Nanobody edits against a DUF6455 family protein from Shimia

The target, possibly one domain of the protein: MKFFKKIDAHGDLVEQMSDKVGVKWRKLLSDRPELAGKYRGAVMTCTHCRSVKDCKGWLAEHESAAEAPDYCLNRALLGKLAEC

The starting nanobody, numbered sequentially along its chain: EVQLQASGGGLVQAGGSLRLSCAASGSIFLRYSVAWYRQSPGKERELVAKSIALFTEYADSVKGRFTISNDAAKNTVDLQMNSLKPEDTAVYYCNAVRSFRGSPSDRDENVWGQGTQVTVSS

Structure prediction before any mutation:
Amino acid sequence: MKFFKKIDAHGDLVEQMSDKVGVKWRKLLSDRPELAGKYRGAVMTCTHCRSVKDCKGWLAEHESAAEAPDYCLNRALLGKLAEC
Amino acid sequence: EVQLQASGGGLVQAGGSLRLSCAASGSIFLRYSVAWYRQSPGKERELVAKSIALFTEYADSVKGRFTISNDAAKNTVDLQMNSLKPEDTAVYYCNAVRSFRGSPSDRDENVWGQGTQVTVSS
């Protein structure tokens, strides 16, 4: 299904971006399972992104970062989660 | 390399319930897309349920009756089967495919567990 291909691709981008800014979803969801909805929401939000090419380039150029790039629709969420 | 072990099959009367569990030897939560398939004699293996990024999809024949779930703490993928019918009789297999890998050096993995027999009697 095209929907699950899109979910798979954007789930990967969310995981990569989150890791770059210090958000570890596997540990976070293991410790706080109630955040599953926020994870699914982040993936869905990412599927609406119109800057995927820029995102992939940014991910390739950064091993870590204090915050996601300005065009990332999940920037605010990831910033809040990275604070603890 | 992850190894999968399915369990929980058995004989049950129509209308009954069973819970299948797929245990993994290594971490699969959010690292793999996971699925349950089934195969009846003389038929091809068919998708029953899958979960990618915690989103789920079900075969039309099981919607509303079956629920797939991932358990990070137990490192399992479960299939809760309710309102079972004789046509649900099959060998059920769990499957995991590496889906959330950010590293180019990661190996693609497509892993199958051993089957577990589910038999639904009238």

All structures and effects on binding here are computed, not measured.

How is binding affected by F29I/F55S/F100E, given that the binder's F29 rests on target L29, F55 on target F3, I7, R40, V43 and M44, and F100 grazes target D12? Very negatively, the prediction says. No reliable pose emerges, perhaps because serine cannot fill the phenyl ring's largely hydrophobic site. The starting design remains the parent sequence, which changes only when a variant beats it.

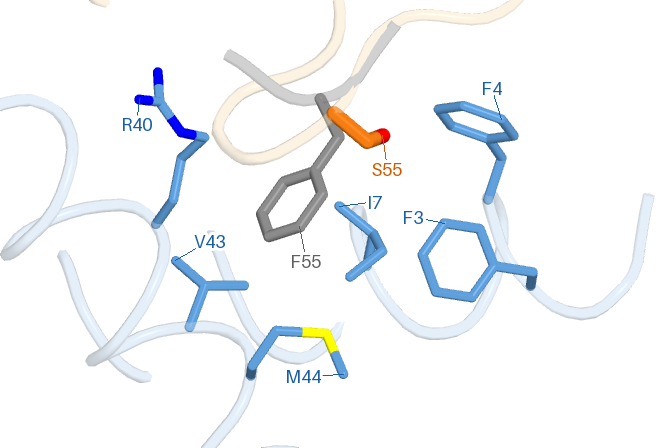
F55S laid onto the earlier pose near target F3, I7 and M44, with the old side chain gray, the new orange and target residues blue. Each close-up shows one of several predicted models, with close polar atoms joined by dashes; the text counts only contacts that most of the models share.

Could you tell me whether R101L, replacing a CDR3 arginine that grazes target D12, loses or gains affinity? It loses much predicted affinity. The leucine finds no lasting contact, and so faint an original contact hardly explains the drop.

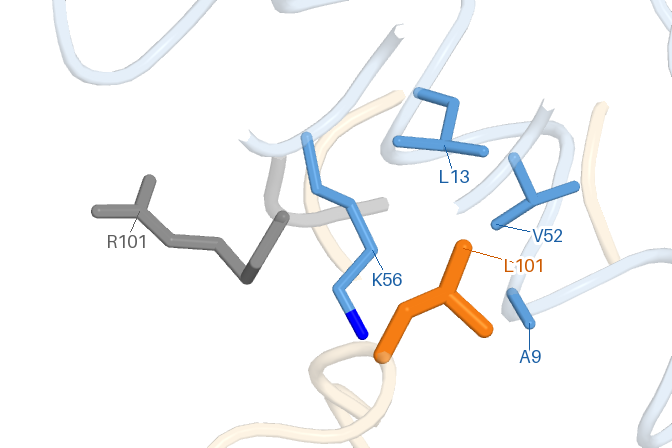
R101L, with the old binder laid onto the new pose, near target A9, L13, V52 and K56.

Does L30W/R31S/E57D favour binding or disfavour it, when L30 lies against target W25, R26 and Y39, R31 against target R26, and E57 against target F4? It strongly disfavours predicted binding. The model cannot place the binder confidently; tryptophan may be too bulky here, though no edit is tested alone.

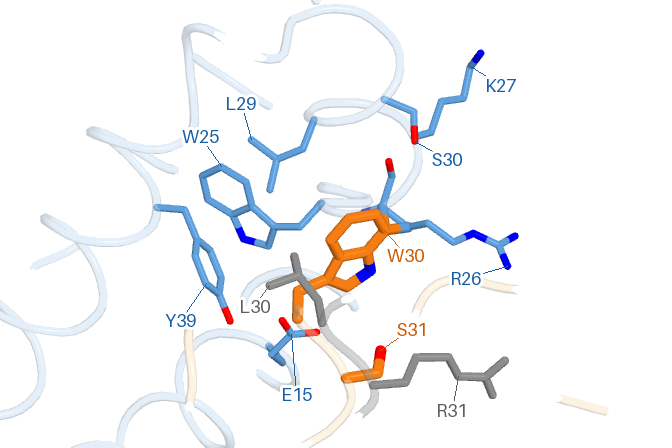
L30W and R31S near target W25, R26 and Y39.

What does S33K/I52R/G102V/R107K do to binding, where S33 grazes target D8, I52 sits on target F4, I7 and D8, and the other two make no lasting contact? It improves predicted binding, and all four edits enter the parent sequence. K33 reaches target F4, while R52 keeps the isoleucine's contacts and adds salt bridges to target D8 and D12. Arginine plausibly suits this helix because its long stem packs while its tip pairs with acids, but the credit belongs to the set.

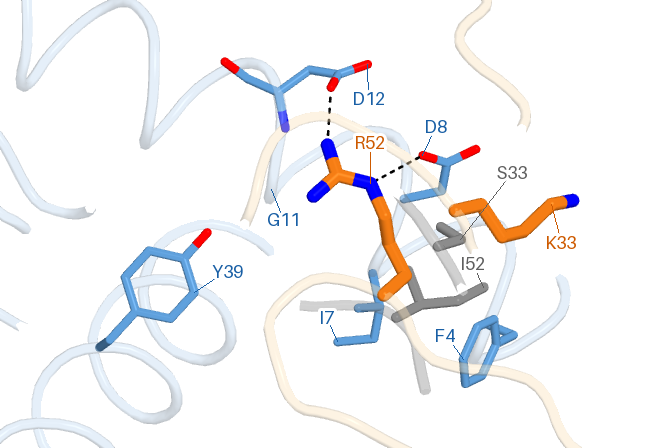
I52R and S33K near target F4, I7, D8 and D12.

Is affinity lost or gained with K33S/R52I/L54F/V102S, which alters K33 on target F4, R52 bridging target D8 and D12, L54 on target A36, Y39 and R40, and the free V102? Much is lost in the prediction. F54 adds target L29 and a backbone hydrogen bond to target R40, but S33 loses its contact and I52 forms no salt bridges, which probably outweighs those additions.

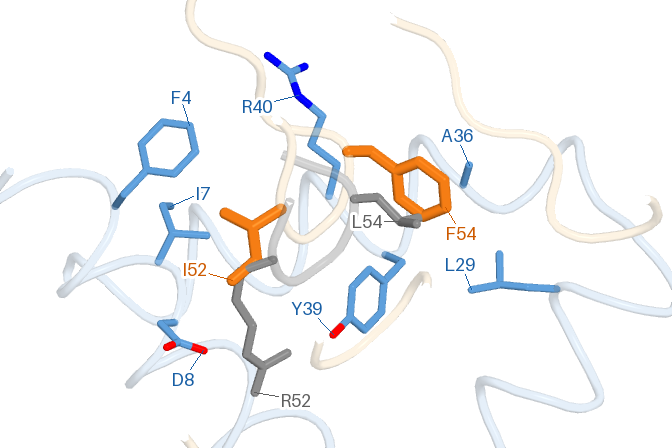
R52I and L54F near target D8, L29, Y39 and R40.

Is binding favoured or disfavoured by F29N/R31I/L54I/F100Y, with F29 on target R26 and L29, R31 beside target R26, L54 on target A36, Y39 and R40, and F100 free? Heavily disfavoured, as modelled. Removing the like-charge pairing at R31 might seem helpful, but no dependable pose remains to show what happens.

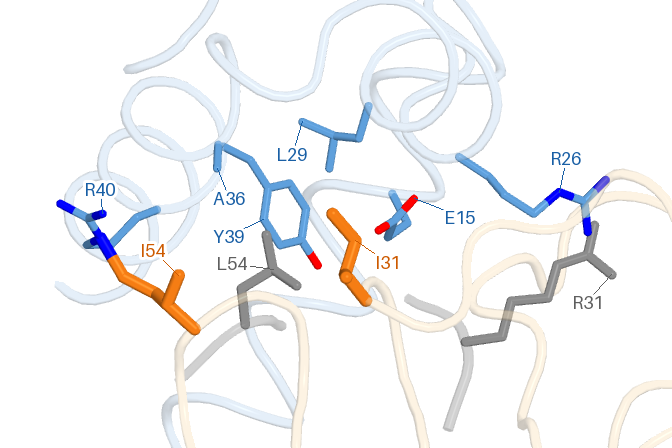
L54I and R31I near target R26, A36, Y39 and R40.

How does binding respond to R52F/F55Q/T56V/F100L, where R52 bridges target D8 and D12, F55 covers the patch around target I7 and M44, T56 brushes target F4 and F100 is free? Very negatively, by prediction, with no settled pose. The likely problem is swapped chemistry: a nonpolar ring for the acids and a polar amide for the hydrophobic patch.

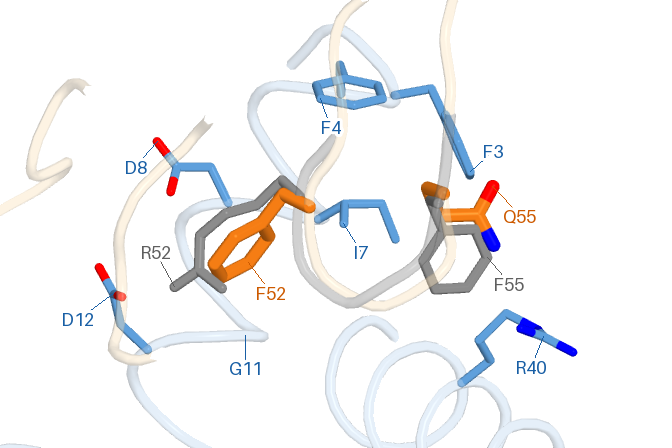
R52F and F55Q laid onto the earlier pose near target F3, I7, D8 and D12.

Would R52L/L54F/S99P lose or gain affinity, given R52's salt bridges to target D8 and D12, L54's place on target A36, Y39 and R40, and no steady contact for S99? It loses a great deal of computed affinity. L52 and F54 pack on the same residues as their predecessors, but the salt bridges vanish, suggesting that packing alone is insufficient at 52.

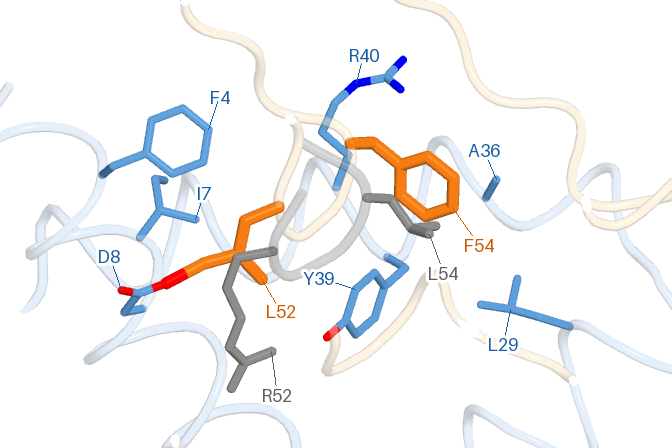
R52L and L54F near target F4, D8, Y39 and R40.

Does K33V, replacing the lysine on target F4, favour binding or disfavour it? It disfavours predicted binding. Valine touches target F4 and D8, yet the binder's L30 and R31 let go of target R26. A long, positive side chain probably suits the neighbourhood of D8 better.

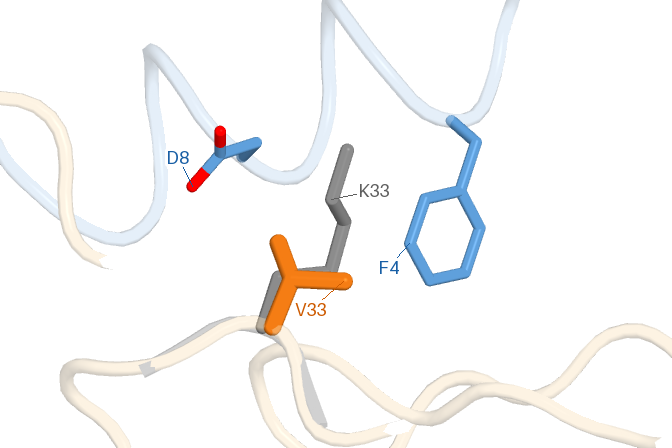
K33V beside target F4 and D8.

How is binding affected by F29H/K50G/L54M/T56L, when F29 meets target R26 and L29, K50 and T56 touch target F4, and L54 meets target A36, Y39 and R40? Very negatively, in the model. The pose becomes uncertain, and lost packing on F4 is only one possible cause.

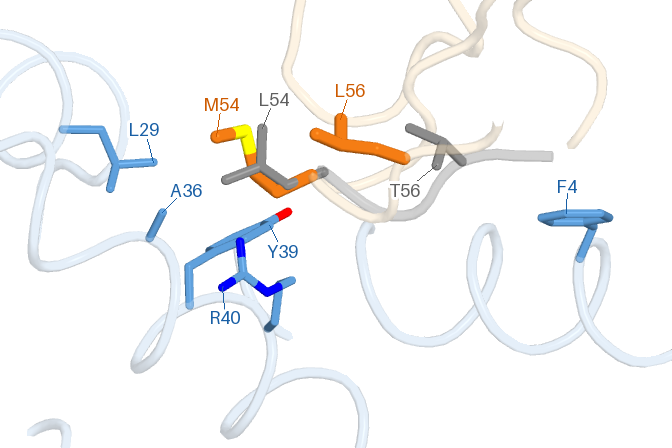
L54M and T56L near target F4, A36, Y39 and R40.

Can you say whether L54G, removing the side chain on target A36, Y39 and R40, loses or gains affinity? It gains predicted affinity and joins the parent sequence. Glycine only grazes target R40, but the binder shifts: L30 reaches target A36 and R31 reaches target W25 and L29, while F29 leaves target R26 and L29. The extra room or backbone freedom seemingly allows a better fit.

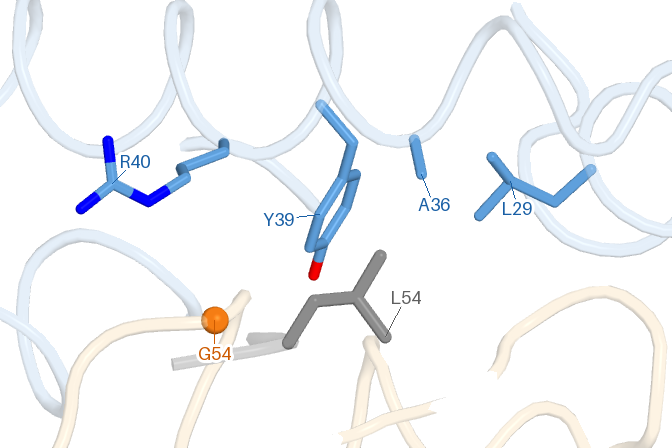
L54G near target A36, Y39 and R40.

Does S27N/R31L/S51R/T56S favour or disfavour binding, where S27 grazes target R26, R31 now bridges target E15 and lies on target W25, R26, L29 and Y39, and S51 and T56 brush target F4? It disfavours predicted binding greatly. L31 keeps the packing but cannot pair with E15, a possible cause, although the binder's R98 picks up that salt bridge.

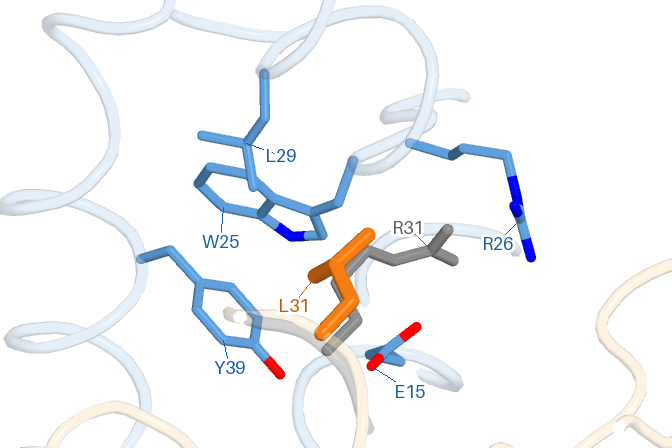
R31L near target E15, W25, R26 and Y39.

What happens to binding with R31D/R52K/A53L, given that R31 pairs with target E15, R52 with target D8 and D12, and A53 rests on target Y39 and V43? It weakens in the prediction. The pose shifts, with D31 pairing with target R26, K52 with target D8 and E15, and L53 meeting target L29 and Y39. These seem not to repay the loss of R31's packing and R52's hydrogen bonds to the target backbone at D8 and G11.

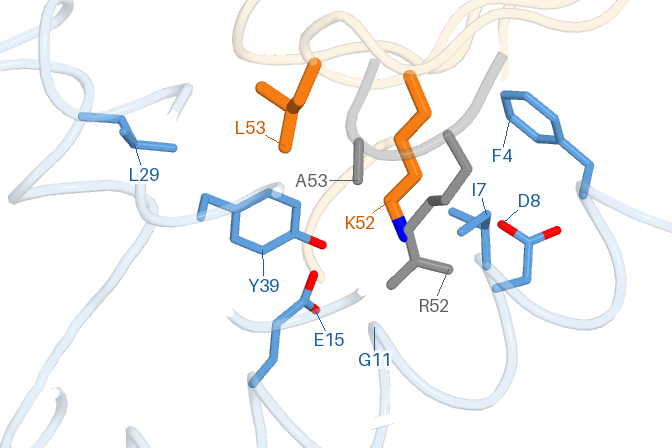
R52K and A53L near target D8, E15, L29 and Y39.

Does affinity fall or rise with G26R/R31K/R52I/F55H, where G26's backbone bonds to target R26, R31 and R52 pair with target E15, D8 and D12, and F55 covers target F3, I7, R40 and M44? Predicted affinity falls steeply. No trustworthy pose is found, perhaps because several anchoring residues change at once.

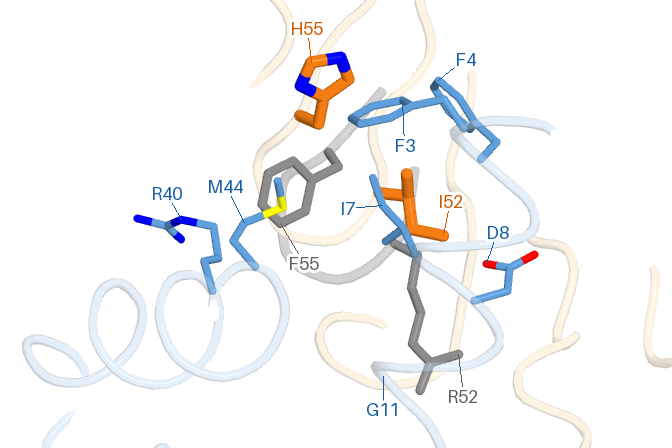
R52I and F55H near target F3, I7, D8 and M44.

Is R31I/K33V/G54S favourable or unfavourable for binding, with R31 bridging target E15, K33 now bridging target D8, and G54 grazing target R40? Very unfavourable, as computed. I31 keeps most of the packing and S54 leans on target R40, but V33 scarcely reaches the target. Losing both salt bridges is the likely cost.

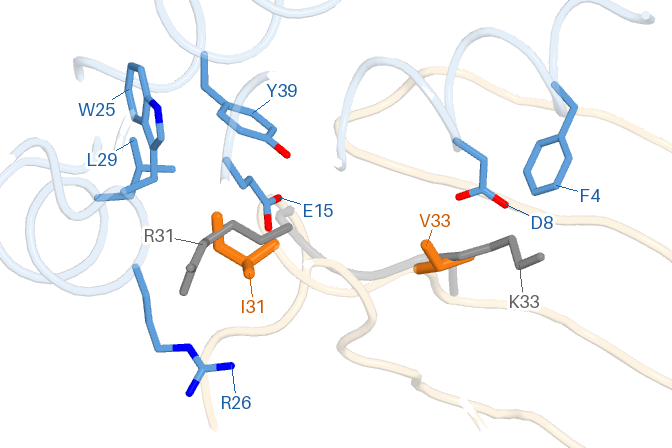
R31I and K33V near target F4, D8, E15 and W25.

How is binding affected by R31K/K33V/R52V, which changes the partners of target E15, D8 and D12? Very negatively, the model predicts, and it finds no firm pose. Two positive charges facing the acidic helix are gone, and lysine at 31 apparently cannot compensate.

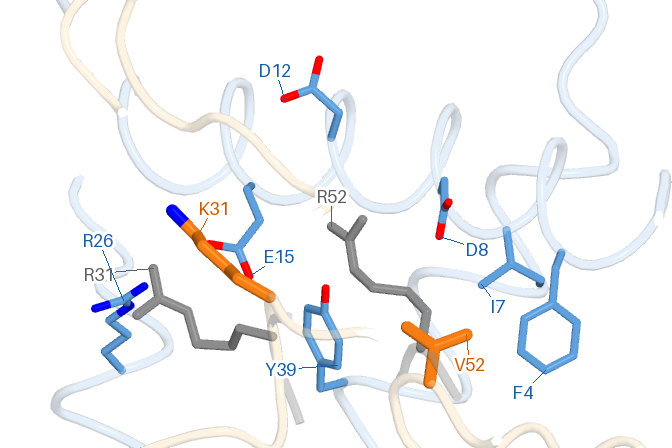
R52V and R31K near target D8, D12 and E15.

Could you tell me whether E57L/R101P/D108G loses or gains affinity, when E57 lies on target F4, R101 grazes target Q16 and D108 has no lasting contact? It gains predicted affinity, and all three edits enter the parent sequence. L57 covers target M1 and F4, and P101 settles on target Q16. Leucine plausibly suits those nonpolar neighbours better than glutamate, though the edits are not separated.

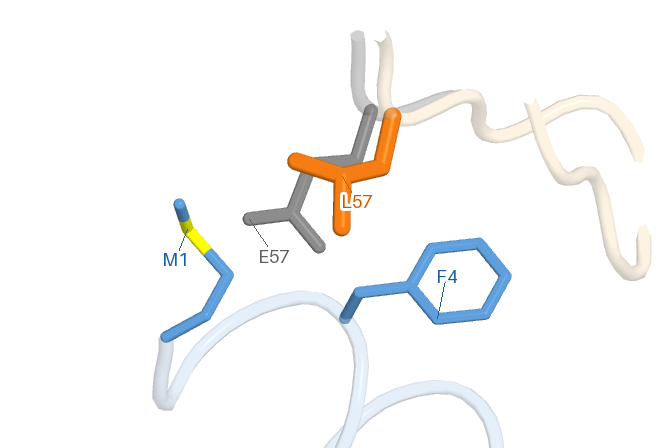
E57L beside target M1 and F4.

Does F29Y/A53W/F100R favour binding or disfavour it, with F29 on target A36, A53 on target Y39 and V43, and F100 on target D12 and E15? It sharply disfavours predicted binding. Y29 and W53 gain contacts, but R100 holds none, and the binder's R31 stops packing on target W25 and R26. The bulky tryptophan may disturb the fit.

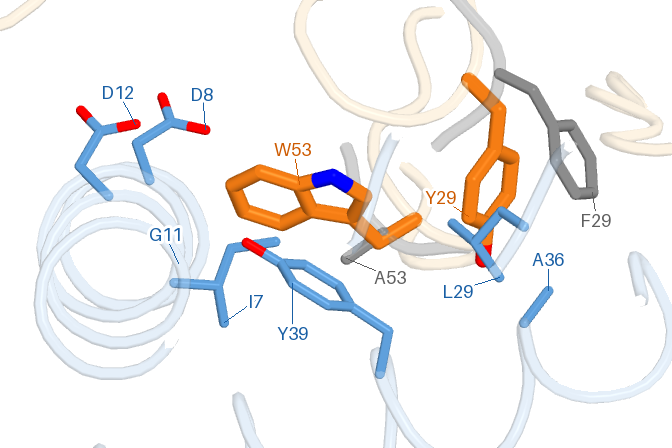
A53W and F29Y near target G11, L29, A36 and Y39.

And how is binding affected by F55H, at the ring covering target F3, I7, R40 and M44? Negatively, by prediction. Histidine adds a hydrogen bond to the backbone of target R40 but loses target F3, suggesting that this site prefers a larger, nonpolar ring.

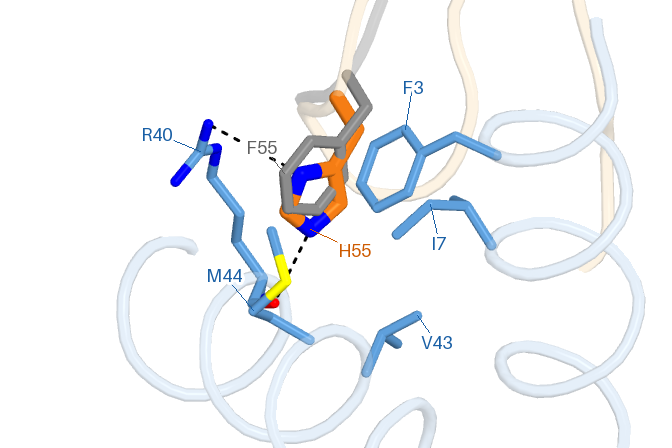
F55H near target F3, I7, R40 and M44.

The best design carries S33K/I52R/L54G/E57L/R101P/G102V/R107K/D108G and is predicted to bind far better than the start, with a confidently modelled interface: EVQLQASGGGLVQAGGSLRLSCAASGSIFLRYKVAWYRQSPGKERELVAKSRAGFTLYADSVKGRFTISNDAAKNTVDLQMNSLKPEDTAVYYCNAVRSFPVSPSDKGENVWGQGTQVTVSS

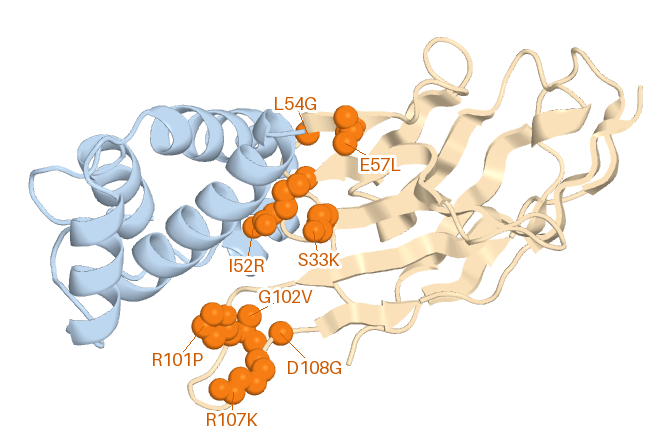
The final complex, with the target pale blue, the binder pale orange and side chains that differ from the start as orange spheres.

The predictions favour long, positive binder side chains along the target's acidic helix: R52 pairing with D8 and D12, K33 with D8, and R31 with E15 while also packing on W25, R26, L29 and Y39. Beside these, they favour nonpolar cover: binder F55 on target F3, I7, R40 and M44, binder L57 on target M1 and F4, and binder L30 on target L29, A36 and Y39. In CDR3, F100 and P101 rest on target D12, E15 and Q16.

Near target Y39, R40 and V43, the predictions favour small binder residues, with alanine at 53 and glycine at 54. They argue against bulk there, polar replacements for F55, and trading the charges at 31, 33 and 52 for hydrophobic packing. Single edits support the preferences at 33, 54 and 55, while the others are inferred from edits made together.